A cysteine near the end of a helix, just ahead of a valine and a glycine-rich loop, marks this site on a helix-turn-helix domain-containing protein from Acinetobacter. The binder is an antibody Fv. All structures and effects on binding described here are computed, not measured.

Target: MKKQLSMMSDFEKQKLLNQFLHAPTEQLFPQESVAVYLQCSTNTLQRLRCVGGGMPYTKIGRTVAYKKQDVLEYQESRTVMNTAQLAS

Starting design: VH: QVQLQQSGPRLVRPSQTLSLTCAISGDSVNNGYSAWSWIRQSPSRGLEWLGRTVFLGSWRNYYAVSVKSRITVNPDTSRNQFTLQLNSVTPEDTALYYCARISAEDGEGGGFHYWGQGTLVTVSS VL: QSALTQPASVSGSPGQSITISCTGTSSNIGLYGDVSWYQQHPDKAPKVLLYDDDERASGVSSRFSGSKSGNTASLTISGLQAEDQADYHCSSKESGNLWVFGGGTKLTVL

Co-folded model of the target and the binder:
């Protein structure tokens, strides 16, 4: 049964994280798993899809999916960019 | 009510830099739920998205491949505006230039819901 | 890099329905969807009609509707009126955090 991230227990969130961490890099994940991994809200992911600047995604109908590899590359690029931005 | 007011010169000589400003009222340029774009229109190419800036913890800029080597879009939080700079212009850059806003707020999903009034820029000697 | 293809012109009579196509690729319409449509009268800025493929912007008549199948999006205008005579543009997100527009369609109401 699909559940909003804000209603998930810590156990449910840990299950999503474990599934993400142990998956192959080509596996697709719904936004809830990605939000748990990146420690952000699904609203943040929706904002990034709307205004741009986030990771690539796929839409089939109304279903949004993210490839694990793209999520990992996004996290890495933010780490490098944040370091450069702090100098200002 | 969000409004976008454009300003800048209407005539620019070849090889110089085209510079336009878009002043924002009713929103903040660093609102991370909004992205700020420049779009131009000419009879030969129709509407052409040039680039955008958005604040996502830091400023992120994205530019169309056709102009990427010559374009800069700069936000200015103190004046609540953003500018277009297009270097090394040629007569092919003659167009009607618009600024425009995309917002993830207020039920205004994807799409350019707010546009400036347009500035016709002629590039000629 | 990729452009969206629209017919250069379409025409219709008052009261009829017309459809304007917008064809892209698997790197834009076919990948993301999220097509938006704009109406532009002479000497005016474009005005958004639809976004996210089929959502009407505030104040837009239900005579305007959108659909998408594969790499092609469509704008349908029912019950044509004289004031619908305008240019119509489609737009889509593109891979690489880019946006692209179609070439535009001139609608003539006869």
């Amino acid at each position: 049964m699909k559940k909003q991230l804000s209603m998930m227990s810590d156990f449910e969130k840990q299950k999503l994280l474990n599934q993400f961490l142990h998956a192959p890099t080509e596996q697709l994940f719904p936004q809830e798993s990605v939000a748990v991994y990146l420690q952000c809200s699904t609203n943040t992911l929706q904002r990034l899809r709307c205004v741009g600047g986030g990771m690539p995604y796929t839409k089939i109908g109304r279903t949004v999916a993210y490839k694990k590899q793209d999520v990992l590359e996004y996290q890495e690029s933010r780490t490098v960019m944040n370091t450069a931005q702090l100098a200002s | 009510q969000v409004q976008l007011q454009q300003s800048g010169p209407r005539l620019v000589r070849p090889s110089q830099t085209l510079s336009l400003t878009c002043a924002i009222s009713g929103d903040s340029v660093n609102n991370g739920y909004s992205a700020w774009s420049w779009i131009r229109q000419s009879p030969s190419r129709g509407l052409e998205w040039l680039g955008r800036t958005v604040f996502l913890g830091s400023w992120r800029n994205y530019y169309a491949v056709s102009v990427k080597s010559r374009i800069t879009v700069n936000p200015d939080t103190s004046r609540n505006q953003f500018t277009l700079q297009l270097n090394s212009v040629t007569p092919e850059d003659t167009a009607l230039y618009y600024c425009a806003r995309i917002s993830a707020e207020d039920g205004e999903g994807g799409g350019f819901h707010y546009w400036g009034q347009g500035t016709l820029v002629t590039v000629s000697s | 890099q990729s452009a969206l293809t629209q017919p250069a012109s379409v025409s219709g009579s008052p009261g009829q329905s017309i459809t304007i196509s917008c064809t892209g690729t698997s790197s834009n319409i076919g990948l993301y969807g999220d097509v938006s449509w704009y109406q532009q009268h002479p000497d005016k800025a474009p005005k958004v009609l639809l976004y996210d493929d089929d959502e009407r912007a505030s104040g837009v008549s239900s005579r305007f509707s959108g659909s998408k199948s594969g790499n092609t999006a469509s704008l349908t205008i029912s019950g044509l009126q004289a004031e619908d005579q305008a240019d119509y543009h489609c737009s889509s997100k593109e891979s690489g955090n880019l946006w692209v527009f179609g070439g535009g369609t001139k609608l003539t109401v006869l």

Binder residues carry H: or L: for the heavy or light chain and are numbered sequentially along each; target residues have no prefix. At the start, the heavy chain covers the helix from Arg47 to Val51, while the light chain meets Tyr57 and Lys59 and hydrogen-bonds to the backbone of Arg49 and Gly53.

With the first substitution, L:W99R, predicted affinity for the target rises sharply. L:Trp99 in CDR-L3 has no consistent partner, whereas arginine hydrogen-bonds to the backbone of Cys50. Carbonyls at the end of a helix often lack a donor, which may be why a long, positive side chain suits this spot. The substitution is kept.

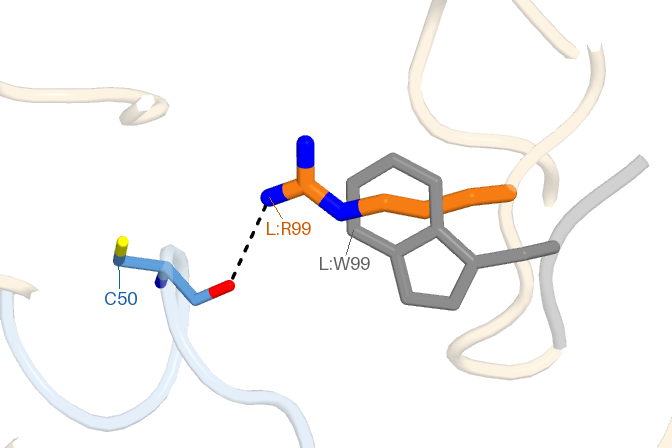
L:W99R beside Cys50, with the old side chain in gray, the new one in orange and the target in blue. In every panel, a dashed line is a polar contact in that particular model; the discussion ignores those that don't recur across predictions.

H:I102F on the binder: predicted binding far down against the best design so far. H:Ile102 in CDR-H3 only grazes Cys50, and with phenylalanine the complex cannot be modelled reliably. The ring may be too bulky, though there is no dependable structure to confirm it. Isoleucine stays.

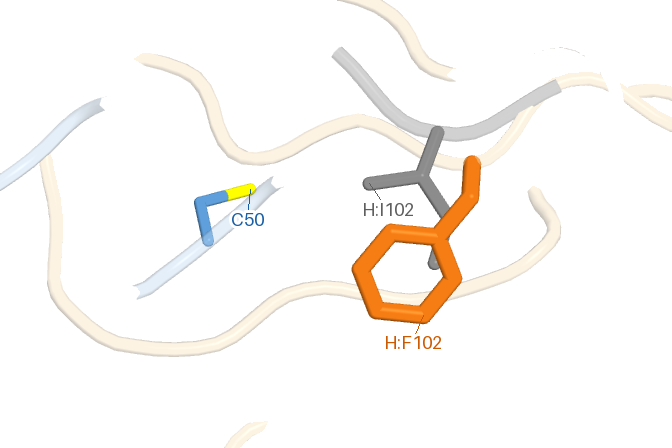
H:I102F, shown with target Cys50.

In terms of computed binding, L:L31Q is an improvement over the best design so far. L:Leu31 in CDR-L1 rests against Thr58 and shares a main-chain hydrogen bond with Lys59. Glutamine keeps that bond and trades the packing for a hydrogen bond to the backbone of Tyr57, suggesting that this stretch prefers a polar partner. It is carried forward.

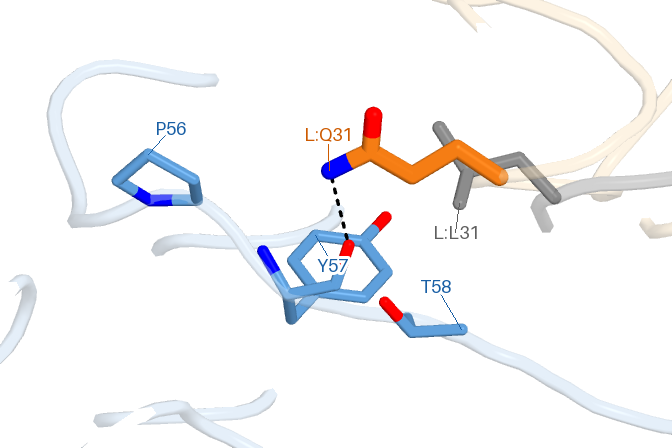
L:L31Q, shown with target Pro56, Tyr57 and Thr58.

Carrying H:S34E, the binder is expected to bind far worse than the best design so far. Serine and glutamate alike only brush Val51 from CDR-H1. Elsewhere, H:Ile102 loses the packing on Cys50 it gained in the previous round, and L:Asp34 loses its hydrogen bond to Tyr57. A larger, charged group may be hard to accommodate beside the nonpolar valine, and serine is retained.

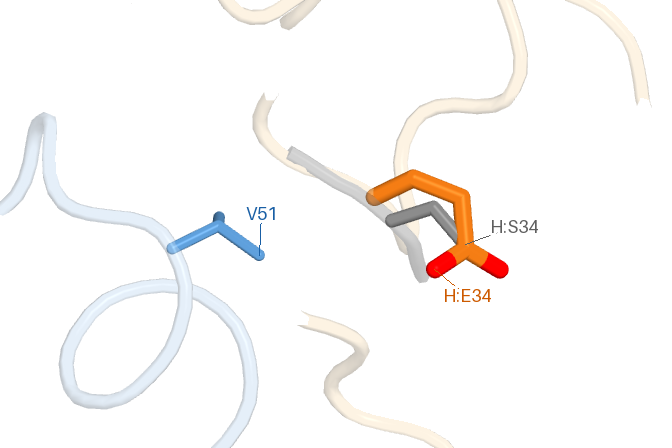
H:S34E, shown with target Val51.

In the event of H:R60I, modelled affinity decreases. H:Arg60 in CDR-H2 lies against Met81, which the shorter, branched isoleucine hardly reaches. Arginine's long aliphatic stem probably serves as a packing surface here, and it remains in place.

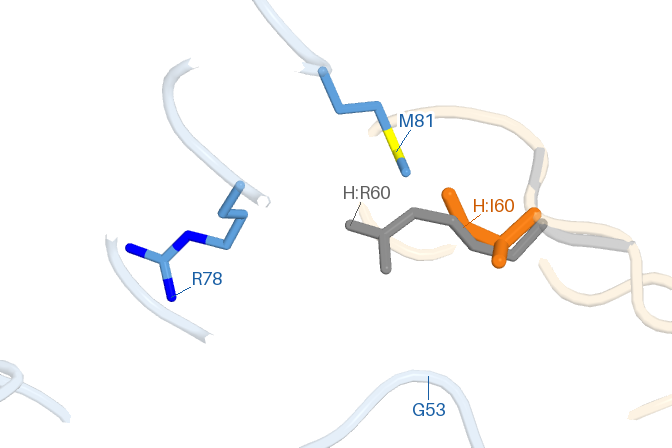
H:R60I, shown with target Gly53, Arg78 and Met81.

H:V54F on the binder: predicted binding down. H:Val54 in CDR-H2 sits against Val51. Phenylalanine keeps that contact and extends to Gly52, but H:Ile102 no longer packs against Cys50. The ring may gain its extra surface by disturbing the fit around the helix end, so valine stays.

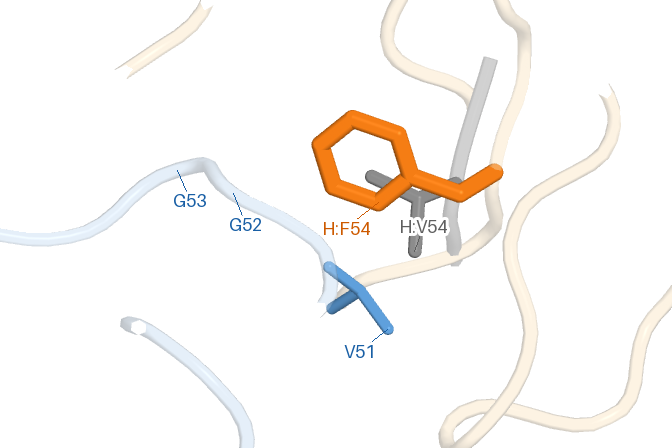
H:V54F, shown with target Val51, Gly52 and Gly53.

For computed binding, H:R52Y is a step backward from the best design so far. Both residues hydrogen-bond from CDR-H2 to the backbone of Val51, so the contacts do not explain the drop. Arginine, which is retained, may better complement the partial negative charge at the helix end.

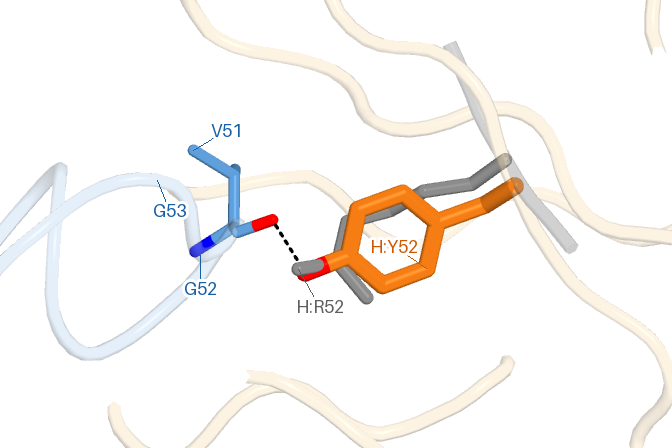
H:R52Y, shown with target Val51, Gly52 and Gly53.

Carrying L:E94A, the binder is predicted to bind better than the best design so far. Neither residue at this CDR-L3 position holds a lasting contact with the target. The packing of H:Ile102 on Cys50 and the bond from L:Asp34 to Tyr57 both disappear, so neither seems essential, and their loss alone is unlikely to explain earlier setbacks. The gain may be indirect, through loop shape or removal of a charge. Alanine is carried forward.

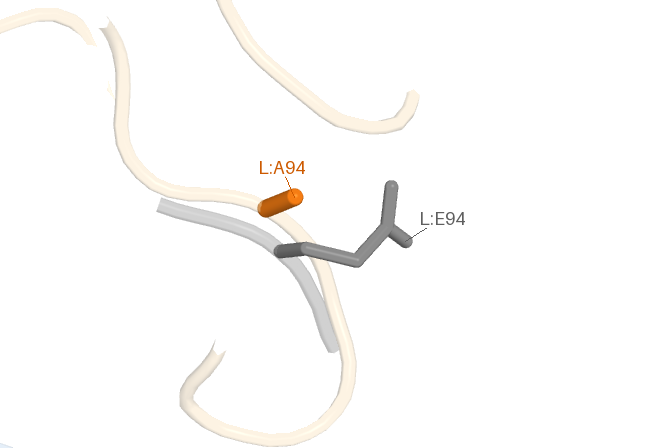
L:E94A, with no target residue near enough to draw.

With H:S103F, expected affinity falls steeply. Both side chains merely skim Cys50 from CDR-H3, but the surroundings rearrange. The salt bridges from H:Glu108 to Arg49 and from L:Asp34 to Lys59 break, while L:Asp52 picks up Lys59, H:Leu56 meets Val51 and H:Arg60 bonds to the Gly53 backbone. The ring seems to force a poorer arrangement, and serine stays.

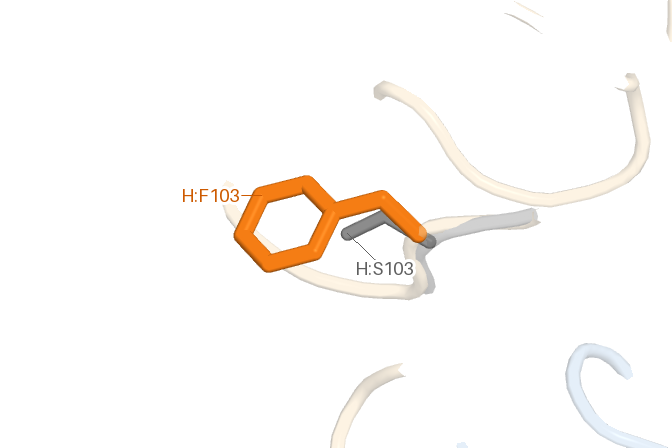
H:S103F, with no target residue within drawing range.

L:Q31L on the binder: computed binding far down against the best design so far. Restoring leucine preserves the main-chain bond with Lys59 but removes the bond to the Tyr57 backbone. Packing of L:Asp34 on Lys59 and of L:Asn97 on Gly53 also goes, and new heavy-chain contacts with Val51 and Gly53 do not compensate. This round supports the value of a polar side chain here, and glutamine is kept.

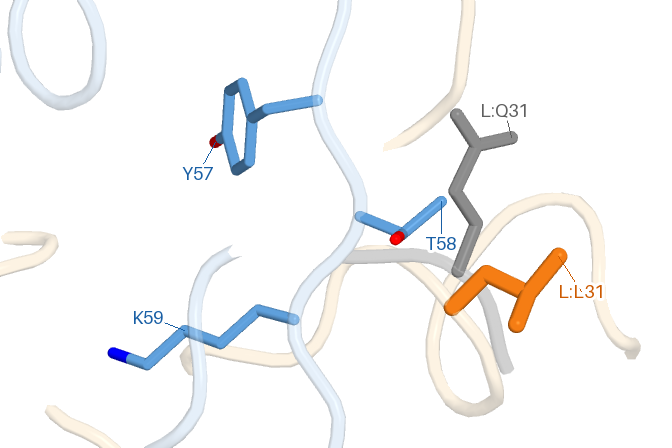
L:Q31L, shown with target Tyr57, Thr58 and Lys59.

In terms of predicted binding, H:S103T is neither a gain nor a loss. Threonine, like serine, makes only glancing contact with Cys50. Taken with the phenylalanine result, this suggests room for an extra methyl group but not for a ring. The design keeps serine.

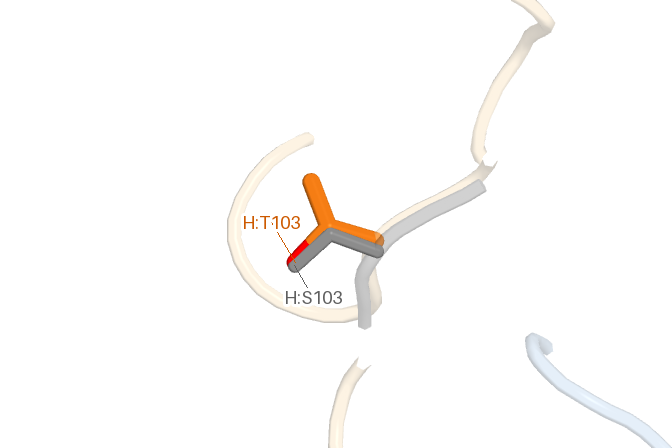
H:S103T, with no target residue close enough to appear.

Carrying H:Y33N, the binder is expected to bind like the best design so far. H:Tyr33 in CDR-H1 leans on Arg47, whereas asparagine only brushes Arg47 and Val51. The aromatic contact apparently contributes little, though tyrosine is left in place.

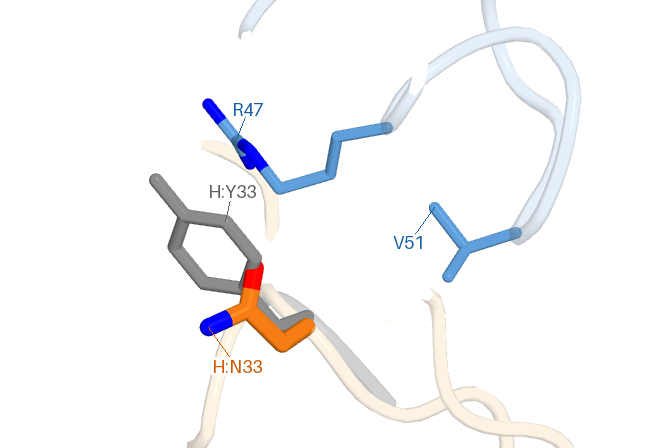
H:Y33N, shown with target Arg47 and Val51.

In the event of H:E108D, modelled affinity stays about level. H:Glu108 in CDR-H3 packs against Gln46 and forms a salt bridge with Arg49. Aspartate gives up the packing but pairs with Arg49 and Lys59, while H:Ala104 gains a backbone hydrogen bond to Gln46. Either acid seems to suit this basic patch, and glutamate remains.

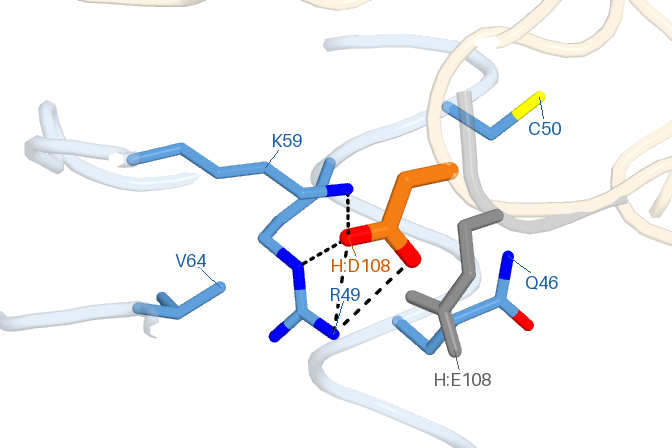
H:E108D, shown with target residues including Gln46, Arg49 and Lys59.

H:A35F on the binder: predicted binding sharply down. H:Ala35 in CDR-H1 sets its methyl group against Val51, while the phenylalanine variant yields no trustworthy model of the complex. Its contacts are therefore unknown, but a space that fits alanine probably cannot take a ring. Alanine is retained.

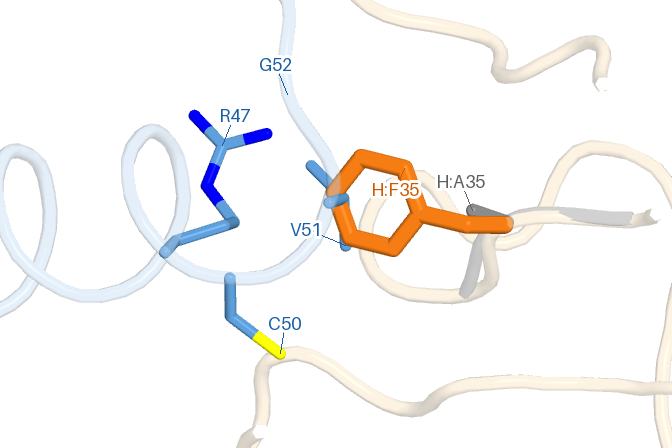
H:A35F laid onto the earlier design's pose, shown with target Arg47, Cys50, Val51 and Gly52.

In terms of computed binding, L:E55I is about even with the best design so far. L:Glu55 in CDR-L2 forms a salt bridge with Arg62; isoleucine finds no regular partner, while L:Gln31 gains packing against Thr58. The bridge may be worth little, as is common for pairs exposed to water, or the new packing may offset its loss. The substitution is not adopted.

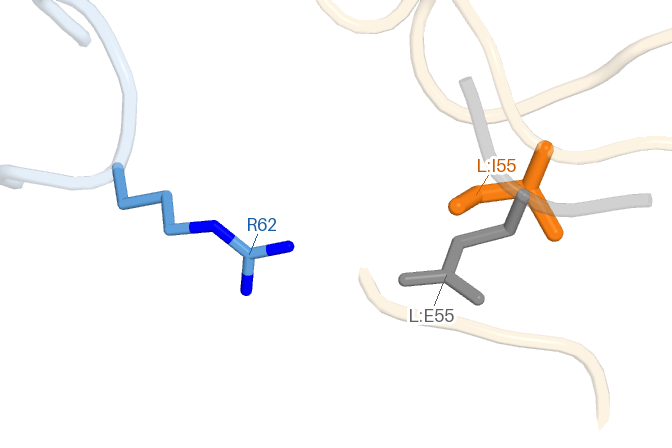
L:E55I, shown with target Arg62.

Carrying H:G110L, the binder is predicted to bind worse than the best design so far. H:Gly110 in CDR-H3 scarcely reaches Cys50, whereas leucine packs against it. H:Arg60 also gains a bond to the Gly53 backbone and L:Gln31 settles against Thr58, but L:Arg99 loses its hydrogen bond to the Cys50 backbone. The added bulk may displace a polar contact worth more than these gains, and glycine stays.

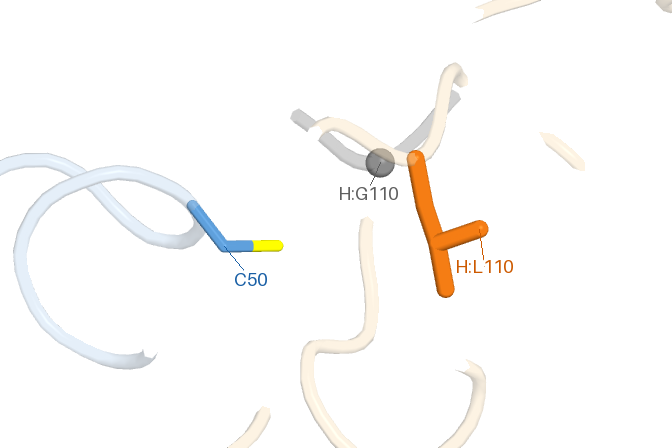
H:G110L, shown with target Cys50.

The best design overall carries L:L31Q + L:E94A + L:W99R. It is predicted to bind far better than the starting design, and its interface is modelled with confidence.

Final design: VH: QVQLQQSGPRLVRPSQTLSLTCAISGDSVNNGYSAWSWIRQSPSRGLEWLGRTVFLGSWRNYYAVSVKSRITVNPDTSRNQFTLQLNSVTPEDTALYYCARISAEDGEGGGFHYWGQGTLVTVSS VL: QSALTQPASVSGSPGQSITISCTGTSSNIGQYGDVSWYQQHPDKAPKVLLYDDDERASGVSSRFSGSKSGNTASLTISGLQAEDQADYHCSSKASGNLRVFGGGTKLTVL

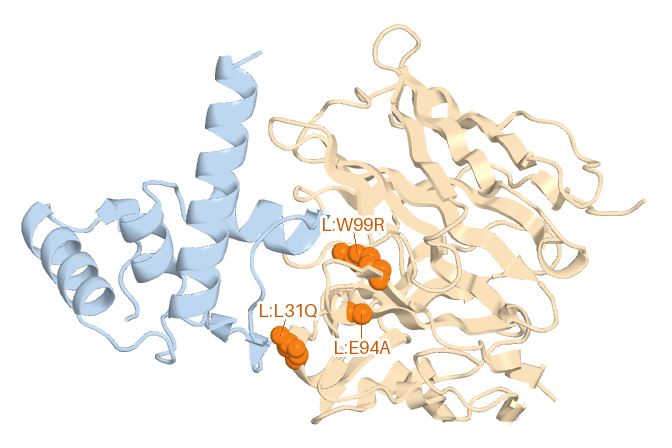
The whole final complex, with the target in pale blue, the binder in pale orange and the side chains that differ from the start as orange spheres.

The predictions favor a binder that offers hydrogen bonds to this target's exposed backbone. That means arginine at L:99 for Cys50 and at H:52 for Val51, and glutamine rather than leucine at L:31 for Tyr57. L:Lys93 and L:Asn97 extend the same pattern to Arg49 and the glycine-rich loop, though neither was varied. At L:94, alanine is preferred to glutamate despite making no lasting contact.

Around Cys50 and Val51, the models favor compact side chains: serine at H:34, alanine at H:35, valine at H:54, serine or threonine at H:103 and glycine at H:110. Against Met81, the longer arginine at H:60 does better than isoleucine. Acids at H:108 and L:34 pair with Arg49 and Lys59, with either glutamate or aspartate serving at H:108, while H:33 and L:55 each tolerate the one replacement tried. The choices to avoid, on these predictions, are phenylalanine at H:35, H:54, H:102 or H:103, glutamate at H:34, and any extra packing that costs a hydrogen bond to the backbone of Cys50 or Tyr57.